The target is the phage tail assembly chaperone protein (TAC) from the Terrabacteria group.

Target sequence: MINDIRPKTITINLDRERHLKFDLNAFAELEEIYGDFETAMNEMTKGSIKAVRAILWAGLVHEDDSLTIKQVGSMTDMSNISYVVETISKAISEAMPKVDEKNA

Starting nanobody, numbered sequentially along its chain: EVQLVESGGGLVQPGGSLRLSCTASGMVFAIPEMGWYRQAPGNQRELAATILVSGSTEYADSVKGRFTISRDKNTVYLQMNSLKPEDTAVYYCHLEKWSSRYGVLTYWGQGTQVTVSS

Computed backbone of the complex, before any changes:
Amino acid sequence: MINDIRPKTITINLDRERHLKFDLNAFAELEEIYGDFETAMNEMTKGSIKAVRAILWAGLVHEDDSLTIKQVGSMTDMSNISYVVETISKAISEAMPKVDEKNA
Amino acid sequence: EVQLVESGGGLVQPGGSLRLSCTASGMVFAIPEMGWYRQAPGNQRELAATILVSGSTEYADSVKGRFTISRDKNTVYLQMNSLKPEDTAVYYCHLEKWSSRYGVLTYWGQGTQVTVSS
């Protein structure tokens, strides 16, 4: 019997059940596209559809490295985009430490 | 250096209404969540309502149907209807921001008093 502790992922239902993981590789992909993580996040929170599909792709590629951003975009549309934004936002926030800088 | 500016608290009779507002100022980008927590004397600070960038909302059971949270960019509003004495508390604006240093930063307002009393 093999006991294994694996990092938790966030489930997202698109074309099928998939699992988001924002590891260092995911963040590196976003840095490549946008220059830095905060720029990518700001574009998504402003409503950029290009940012949403790029960020979603970055979170999925760990499980399926054959995916392109366009293929990921075809799994989403205006009917589920709020669900997609919510789910990737939760996954991103859970992937990062809480930083106690608010009153420093 | 995010600053949260709160307004709208005060004294109101039971059954009355108040509208809280909170604006995040400074270099404020990438805000996945804003909301309100409240703290009555002798109690722990507890969630009242949050709203995500997606538009999704969450409410404490004690305020469902009476409070409505809404968000316009960096401003969050809490419409509080059918107020009860047990809603008396200091209400704190709450904000989470994604940091360029790959962290989640939490900011709190100074708090605004809401008192529901005859």

Every structure and outcome here is computed, not measured in an assay.

## Variant 1: Position 107

The binder's CDR3 residue Tyr107 rests against the target's Lys102. What does changing tyrosine 107 to aspartate do to affinity?

Prediction: It lowers it sharply, and the starting design remains the incumbent. No reliable pose emerges. Aspartate could pair with lysine, but perhaps losing the ring and adding charge near the target's Glu101 costs more.

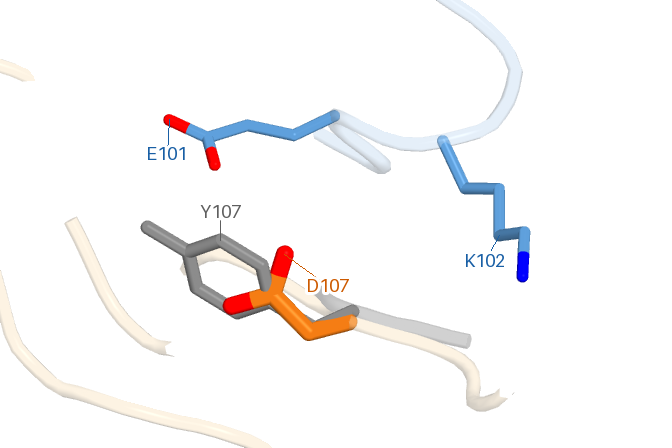
Tyrosine 107 to aspartate beside target Glu101 and Lys102, with the old side chain gray, the new one orange and the target blue. Throughout, dashed lines are the polar contacts of just the one model drawn; the discussion ignores those that don't recur across predictions.

## Variant 2: Position 54

In CDR2, Ser54 lies against the target's Val85 and Glu86. Is serine 54 to asparagine a gain, a loss or neutral?

Prediction: A large loss. The complex cannot be modelled with confidence. A larger side chain may simply not fit against this helix.

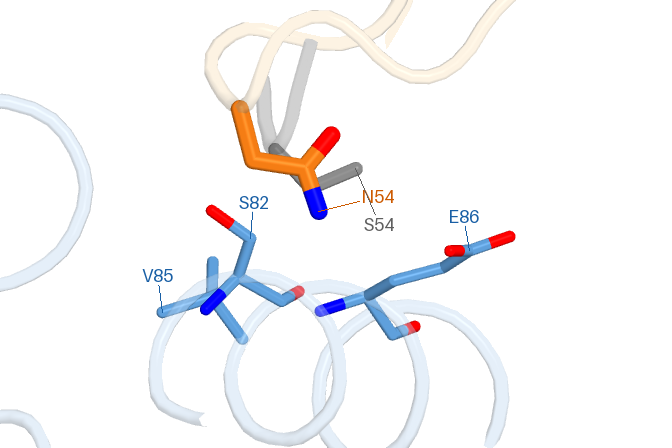
Serine 54 to asparagine, overlaid on the incumbent's pose, with target Ser82, Val85 and Glu86.

## Variant 3: Position 29

Phe29 in CDR1 leans on the target's Asn42. Quick check on phenylalanine 29 to serine: gain, loss or wash?

Prediction: Gain, giving a new incumbent. Serine keeps the Asn42 contact and hydrogen-bonds to the target's Glu38, while binder Ser100 and Thr106 add backbone hydrogen bonds to target Glu38 and Glu101, respectively. This polar patch probably suits a hydroxyl better than a greasy ring.

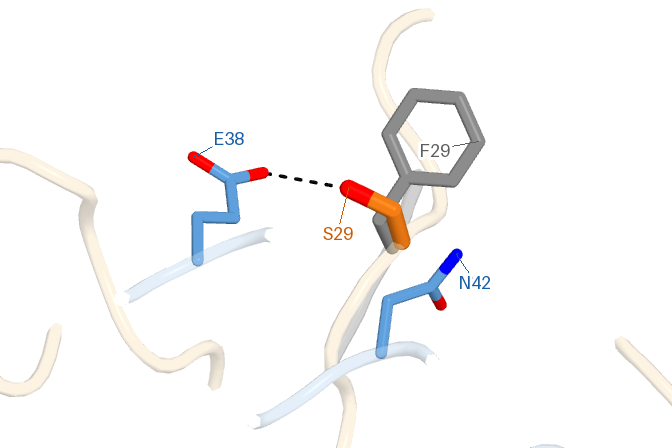
Phenylalanine 29 to serine with target Glu38 and Asn42.

## Variant 4: Position 107

In this incumbent, Tyr107 sits against the target's Glu101. Would tyrosine 107 to tryptophan mature affinity?

Prediction: No, it erodes affinity. Tryptophan touches the same glutamate, so the contacts leave the drop unexplained.

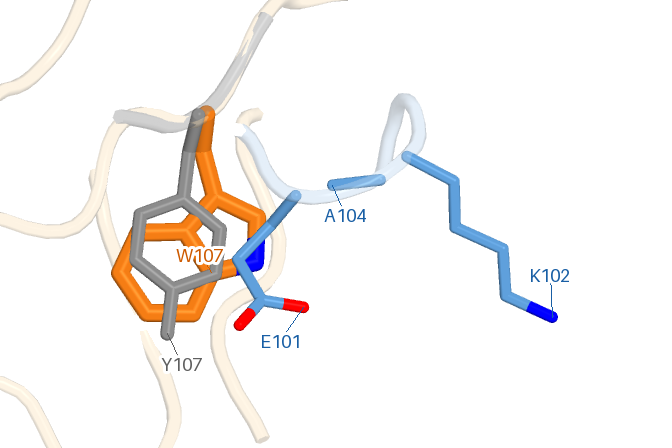
Tyrosine 107 to tryptophan with target Glu101, Lys102 and Ala104.

## Variant 5: Position 103

Gly103 in CDR3 only grazes the target's Met96 and Pro97. What does glycine 103 to arginine do to affinity?

Prediction: It raises it, and the variant becomes the incumbent. Arginine lies against the target's Pro97 and Val99 without forming a salt bridge. Replacing a flexible glycine may steady the loop.

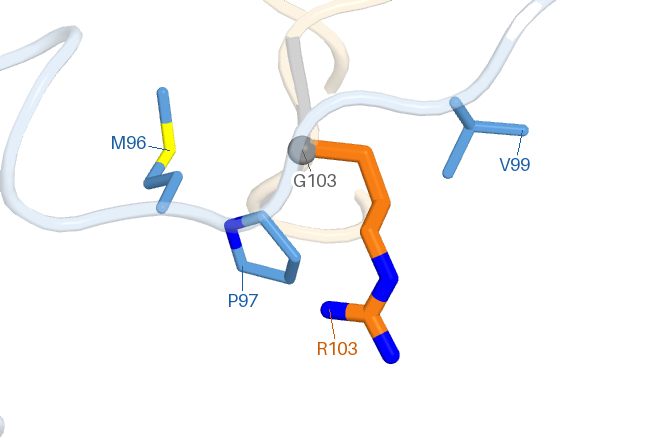
Glycine 103 to arginine with target Met96, Pro97 and Val99.

## Variant 6: Positions 31, 96, 105 and 107

Binder Ile31 brushes the target's Thr45, Glu96 forms a salt bridge with its Lys98, Leu105 touches its Val99 and Glu101, and Tyr107 also meets that glutamate. Are isoleucine 31 to tyrosine, glutamate 96 to glutamine, leucine 105 to tyrosine and tyrosine 107 to asparagine together a gain, a loss or neutral?

Prediction: A large loss. Asn107 hydrogen-bonds to target Glu101, but Gln96 cannot keep the salt bridge, and another, from binder Lys97 to target Glu38, disappears. Lost charge pairing is a plausible cause, though no substitution is isolated.

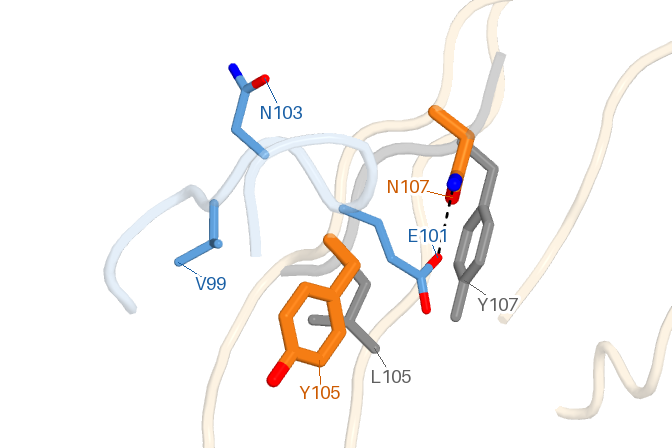
Leucine 105 to tyrosine and tyrosine 107 to asparagine with target Val99, Glu101 and Asn103.

## Variant 7: Position 98

Trp98 in CDR3 nestles among the target's Met41, Met44, Thr45, Ser89, Ile92 and Met96, and hydrogen-bonds to its Ser93. Tryptophan 98 to leucine: gain, loss or wash?

Prediction: A heavy loss, with no dependable pose. Leucine is probably too small for this largely hydrophobic pocket, and its side chain cannot donate a hydrogen bond.

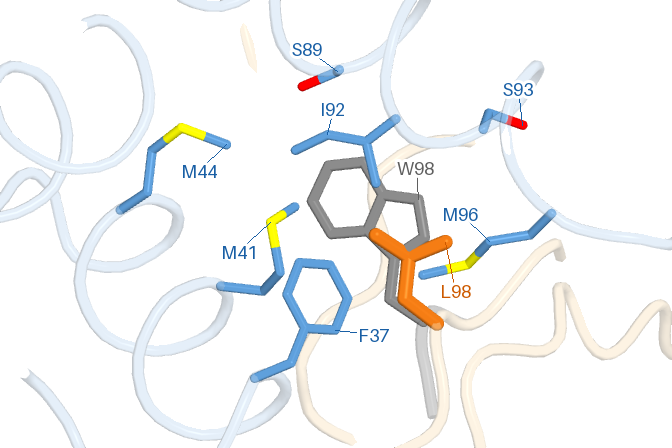
Tryptophan 98 to leucine with target Phe37, Met41, Met44, Ser89, Ile92, Ser93 and Met96.

## Variant 8: Position 105

Binder Leu105 contacts the target's Val99 and Glu101. Would leucine 105 to tyrosine, on its own, mature affinity?

Prediction: No, affinity stays about flat, and leucine is kept. Tyrosine makes the same contacts, suggesting that variant 6 suffered from its other substitutions or their combination.

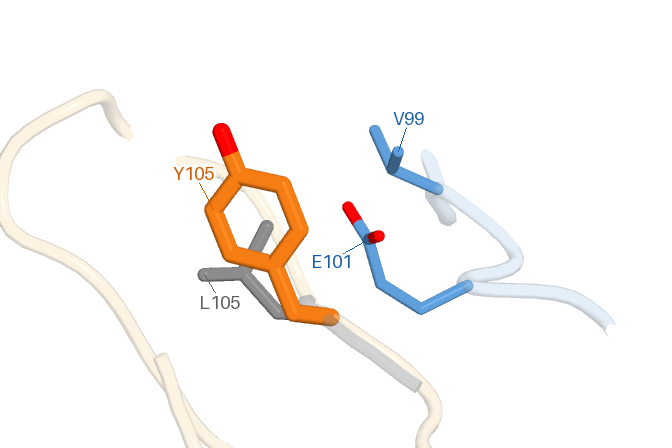
Leucine 105 to tyrosine with target Val99 and Glu101.

## Variant 9: Position 102

Tyr102 in CDR3 presses against the target's Phe27, Phe37 and Met96 and hydrogen-bonds to its Glu31. What does tyrosine 102 to asparagine do to affinity?

Prediction: It lowers it sharply. Only the Met96 contact survives. Asparagine seems too short to cover the phenylalanines or reach the glutamate.

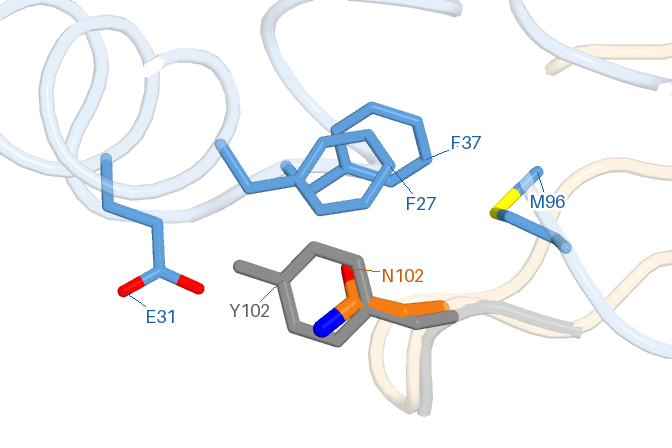
Tyrosine 102 to asparagine with target Phe27, Glu31, Phe37 and Met96.

## Variant 10: Positions 31, 54, 99 and 104

Binder Ile31 skims target Thr45, Ser54 meets target Glu86, and Ser99 grazes target Phe37 and Glu38. Binder Val104 sits against the target's Ser93, Met96 and Lys98, bonding backbone to backbone with its Pro97 and Val99. Are isoleucine 31 to threonine, serine 54 to lysine, serine 99 to glutamate and valine 104 to methionine together a gain, a loss or neutral?

Prediction: A large loss. With no trustworthy pose, the cause is uncertain. Crowding at 54 would echo variant 2, and the new glutamate could repel target Glu38.

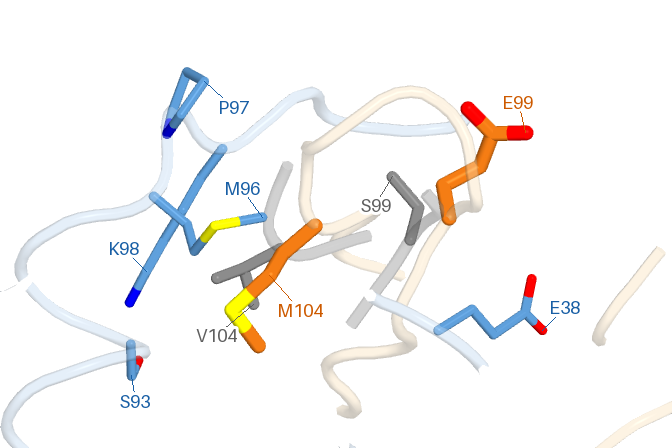
Valine 104 to methionine and serine 99 to glutamate with target Glu38, Ser93, Met96, Pro97 and Lys98.

## Variant 11: Positions 28, 31, 32 and 106

In CDR1, Val28 has no lasting target contact, while Ile31 and Pro32 brush the target's Thr45. Binder Thr106 pairs its backbone with the target's Val99 and Glu101. Valine 28 to leucine, isoleucine 31 to valine, proline 32 to alanine and threonine 106 to arginine: gain, loss or wash?

Prediction: Gain, and all four enter the incumbent. Arg106 keeps the backbone bonds and adds packing against target Lys98, while the changed CDR1 residues make little or no contact. Binder Glu58 gains a salt bridge to target Lys90, though it also nears the like-charged Glu86. The new contacts may help, but no single substitution can take the credit.

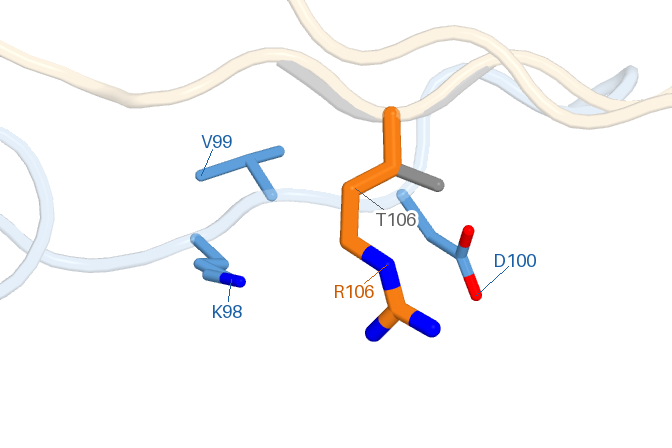
Threonine 106 to arginine with target Lys98, Val99 and Asp100.

## Variant 12: Positions 52, 56, 98 and 103

Binder Leu52 touches the target's Glu86, and Ser56 hydrogen-bonds to it. Trp98 fills its pocket, and Arg103 lies along target Pro97 and Val99. Would leucine 52 to methionine, serine 56 to valine, tryptophan 98 to phenylalanine and arginine 103 to asparagine together mature affinity?

Prediction: No, they erode it. Phe98 retains much of the pocket packing, and Asn103 keeps arginine's contacts. The hydrogen bonds to target Ser93 and Glu86 vanish, however, which may contribute to the drop.

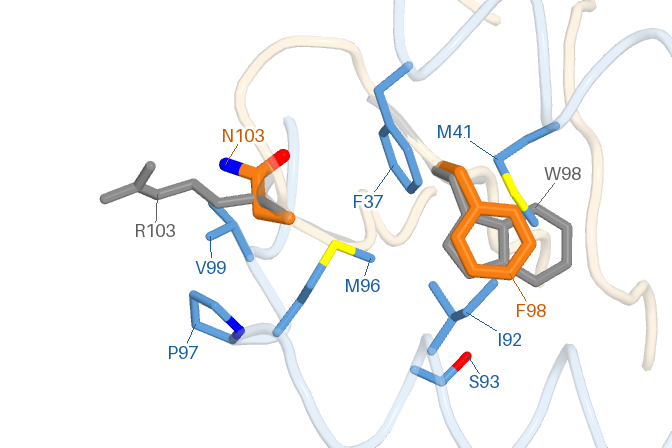
Tryptophan 98 to phenylalanine and arginine 103 to asparagine with target Phe37, Met41, Ile92, Ser93, Met96, Pro97 and Val99.

## Variant 13: Position 52

Leu52 in CDR2 rests on the target's Glu86. What does leucine 52 to lysine do to affinity?

Prediction: It leaves it about unchanged, so leucine stays. Lysine finds no steady partner despite the nearby acid, and binder Glu58 loses both its bridge to target Lys90 and its unfavorable approach to Glu86. These contacts may matter little, or cancel out.

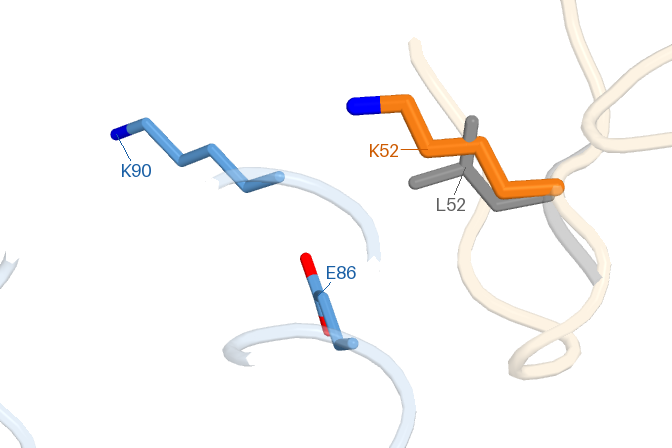
Leucine 52 to lysine with target Glu86 and Lys90.

## Variant 14: Position 104

Binder Val104 tucks against the target's Ser93, Met96 and Lys98. Is valine 104 to aspartate a gain, a loss or neutral?

Prediction: Loss. Aspartate keeps the backbone pairing, hydrogen-bonds to Ser93 and forms a salt bridge with Lys98, but lets go of Met96. The new bonds probably fail to repay the cost of partly burying a charge.

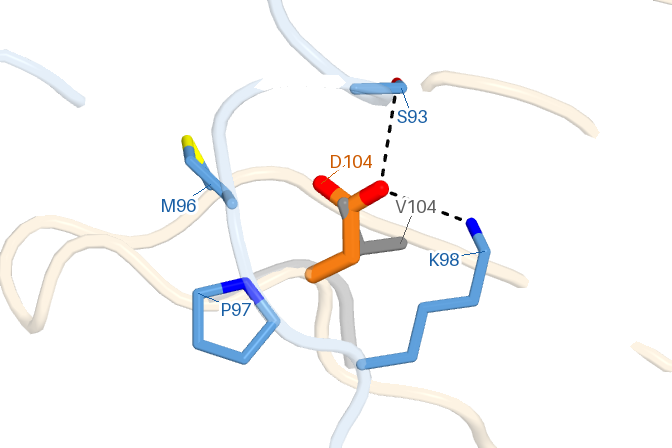
Valine 104 to aspartate with target Ser93, Met96, Pro97 and Lys98.

## Variant 15: Positions 99, 102, 106 and 107

Binder Ser99 grazes target Phe37 and Glu38, and Tyr102 covers target Phe27 and Phe37 while bonding to Glu31. Binder Arg106 and Tyr107 lie against target Lys98 and Glu101, respectively. Serine 99 to leucine, tyrosine 102 to valine, arginine 106 to lysine and tyrosine 107 to lysine: gain, loss or wash?

Prediction: A steep loss. Lys107 gains a salt bridge to target Glu101, but Val102 cannot bond to target Glu31, and binder Ser100 loses hydrogen bonds to target Asp36 and Glu38. Given variant 9, removing Tyr102 is a likely but unproven contributor.

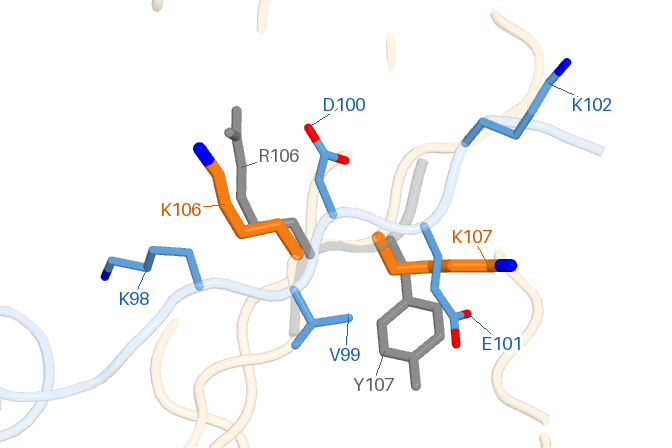
Arginine 106 and tyrosine 107, each changed to lysine, with target Lys98, Val99, Asp100, Glu101 and Lys102.

## Variant 16: Position 101

Arg101 in CDR3 makes only glancing contact with the target's Glu101. Would arginine 101 to histidine mature affinity?

Prediction: No, affinity stays roughly level, and arginine is retained. Histidine has no steady target contact, suggesting that this side chain contributes little.

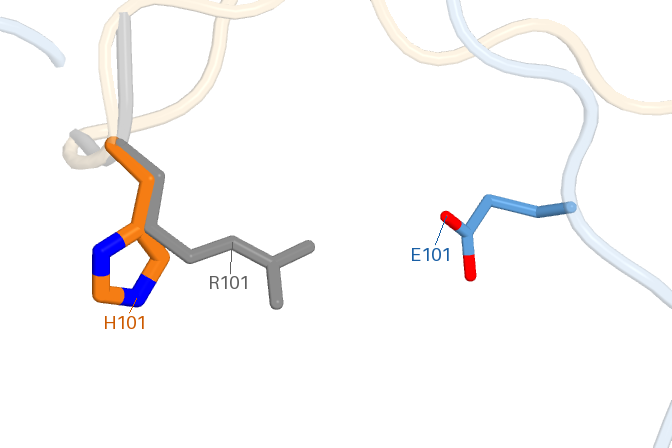
Arginine 101 to histidine with target Glu101.

## Variant 17: Position 103

Binder Arg103 lies along the target's Pro97 and Val99. What does arginine 103 to alanine do to affinity?

Prediction: It leaves it about the same, and the incumbent stands. Alanine scarcely reaches the target, so the gain in variant 5 may owe more to removing glycine than to adding arginine.

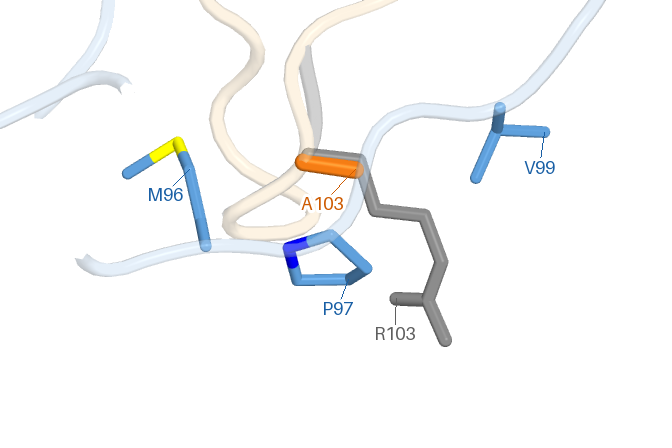
Arginine 103 to alanine with target Met96, Pro97 and Val99.

## What the predictions favor

The best design is variant 11, carrying Leu28, Ser29, Val31, Ala32, Arg103 and Arg106. It is predicted to bind far better than the starting nanobody, with a confidently modelled interface.

Final sequence: EVQLVESGGGLVQPGGSLRLSCTASGMLSAVAEMGWYRQAPGNQRELAATILVSGSTEYADSVKGRFTISRDKNTVYLQMNSLKPEDTAVYYCHLEKWSSRYRVLRYWGQGTQVTVSS

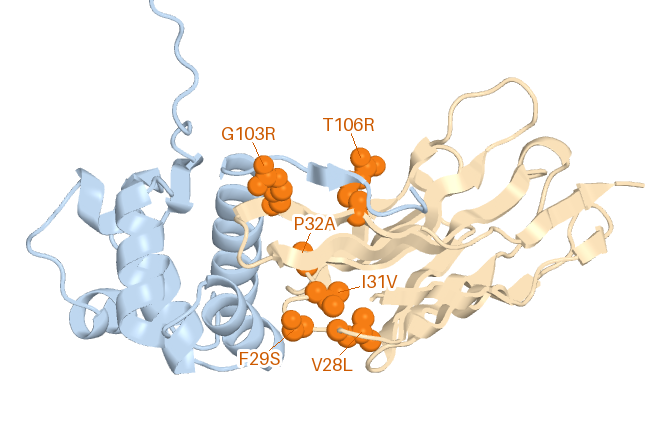
The final complex, with the target pale blue, the binder pale orange and side chains that differ from the start as orange spheres.

The predictions favor a CDR3 anchored by aromatic residues that also hydrogen-bond: Trp98 in the target's methionine-rich pocket, reaching Ser93, and Tyr102 over the target's Phe27 and Phe37, reaching Glu31. Binder Val104 and Arg106 pair their backbones with the target's Pro97 to Glu101 stretch, with a small hydrophobic side chain preferred at 104 and something other than glycine at 103.

Around this core, the models favor serine at binder positions 29 and 54 and tyrosine at 107. The salt bridges from binder Glu96 and Lys97 to target Lys98 and Glu38 also look worth keeping, while binder positions 52, 101 and 105 tolerate some change. Avoid shrinking the aromatic anchors, enlarging Ser54, or trading hydrophobic packing for a charge just because a salt bridge is within reach.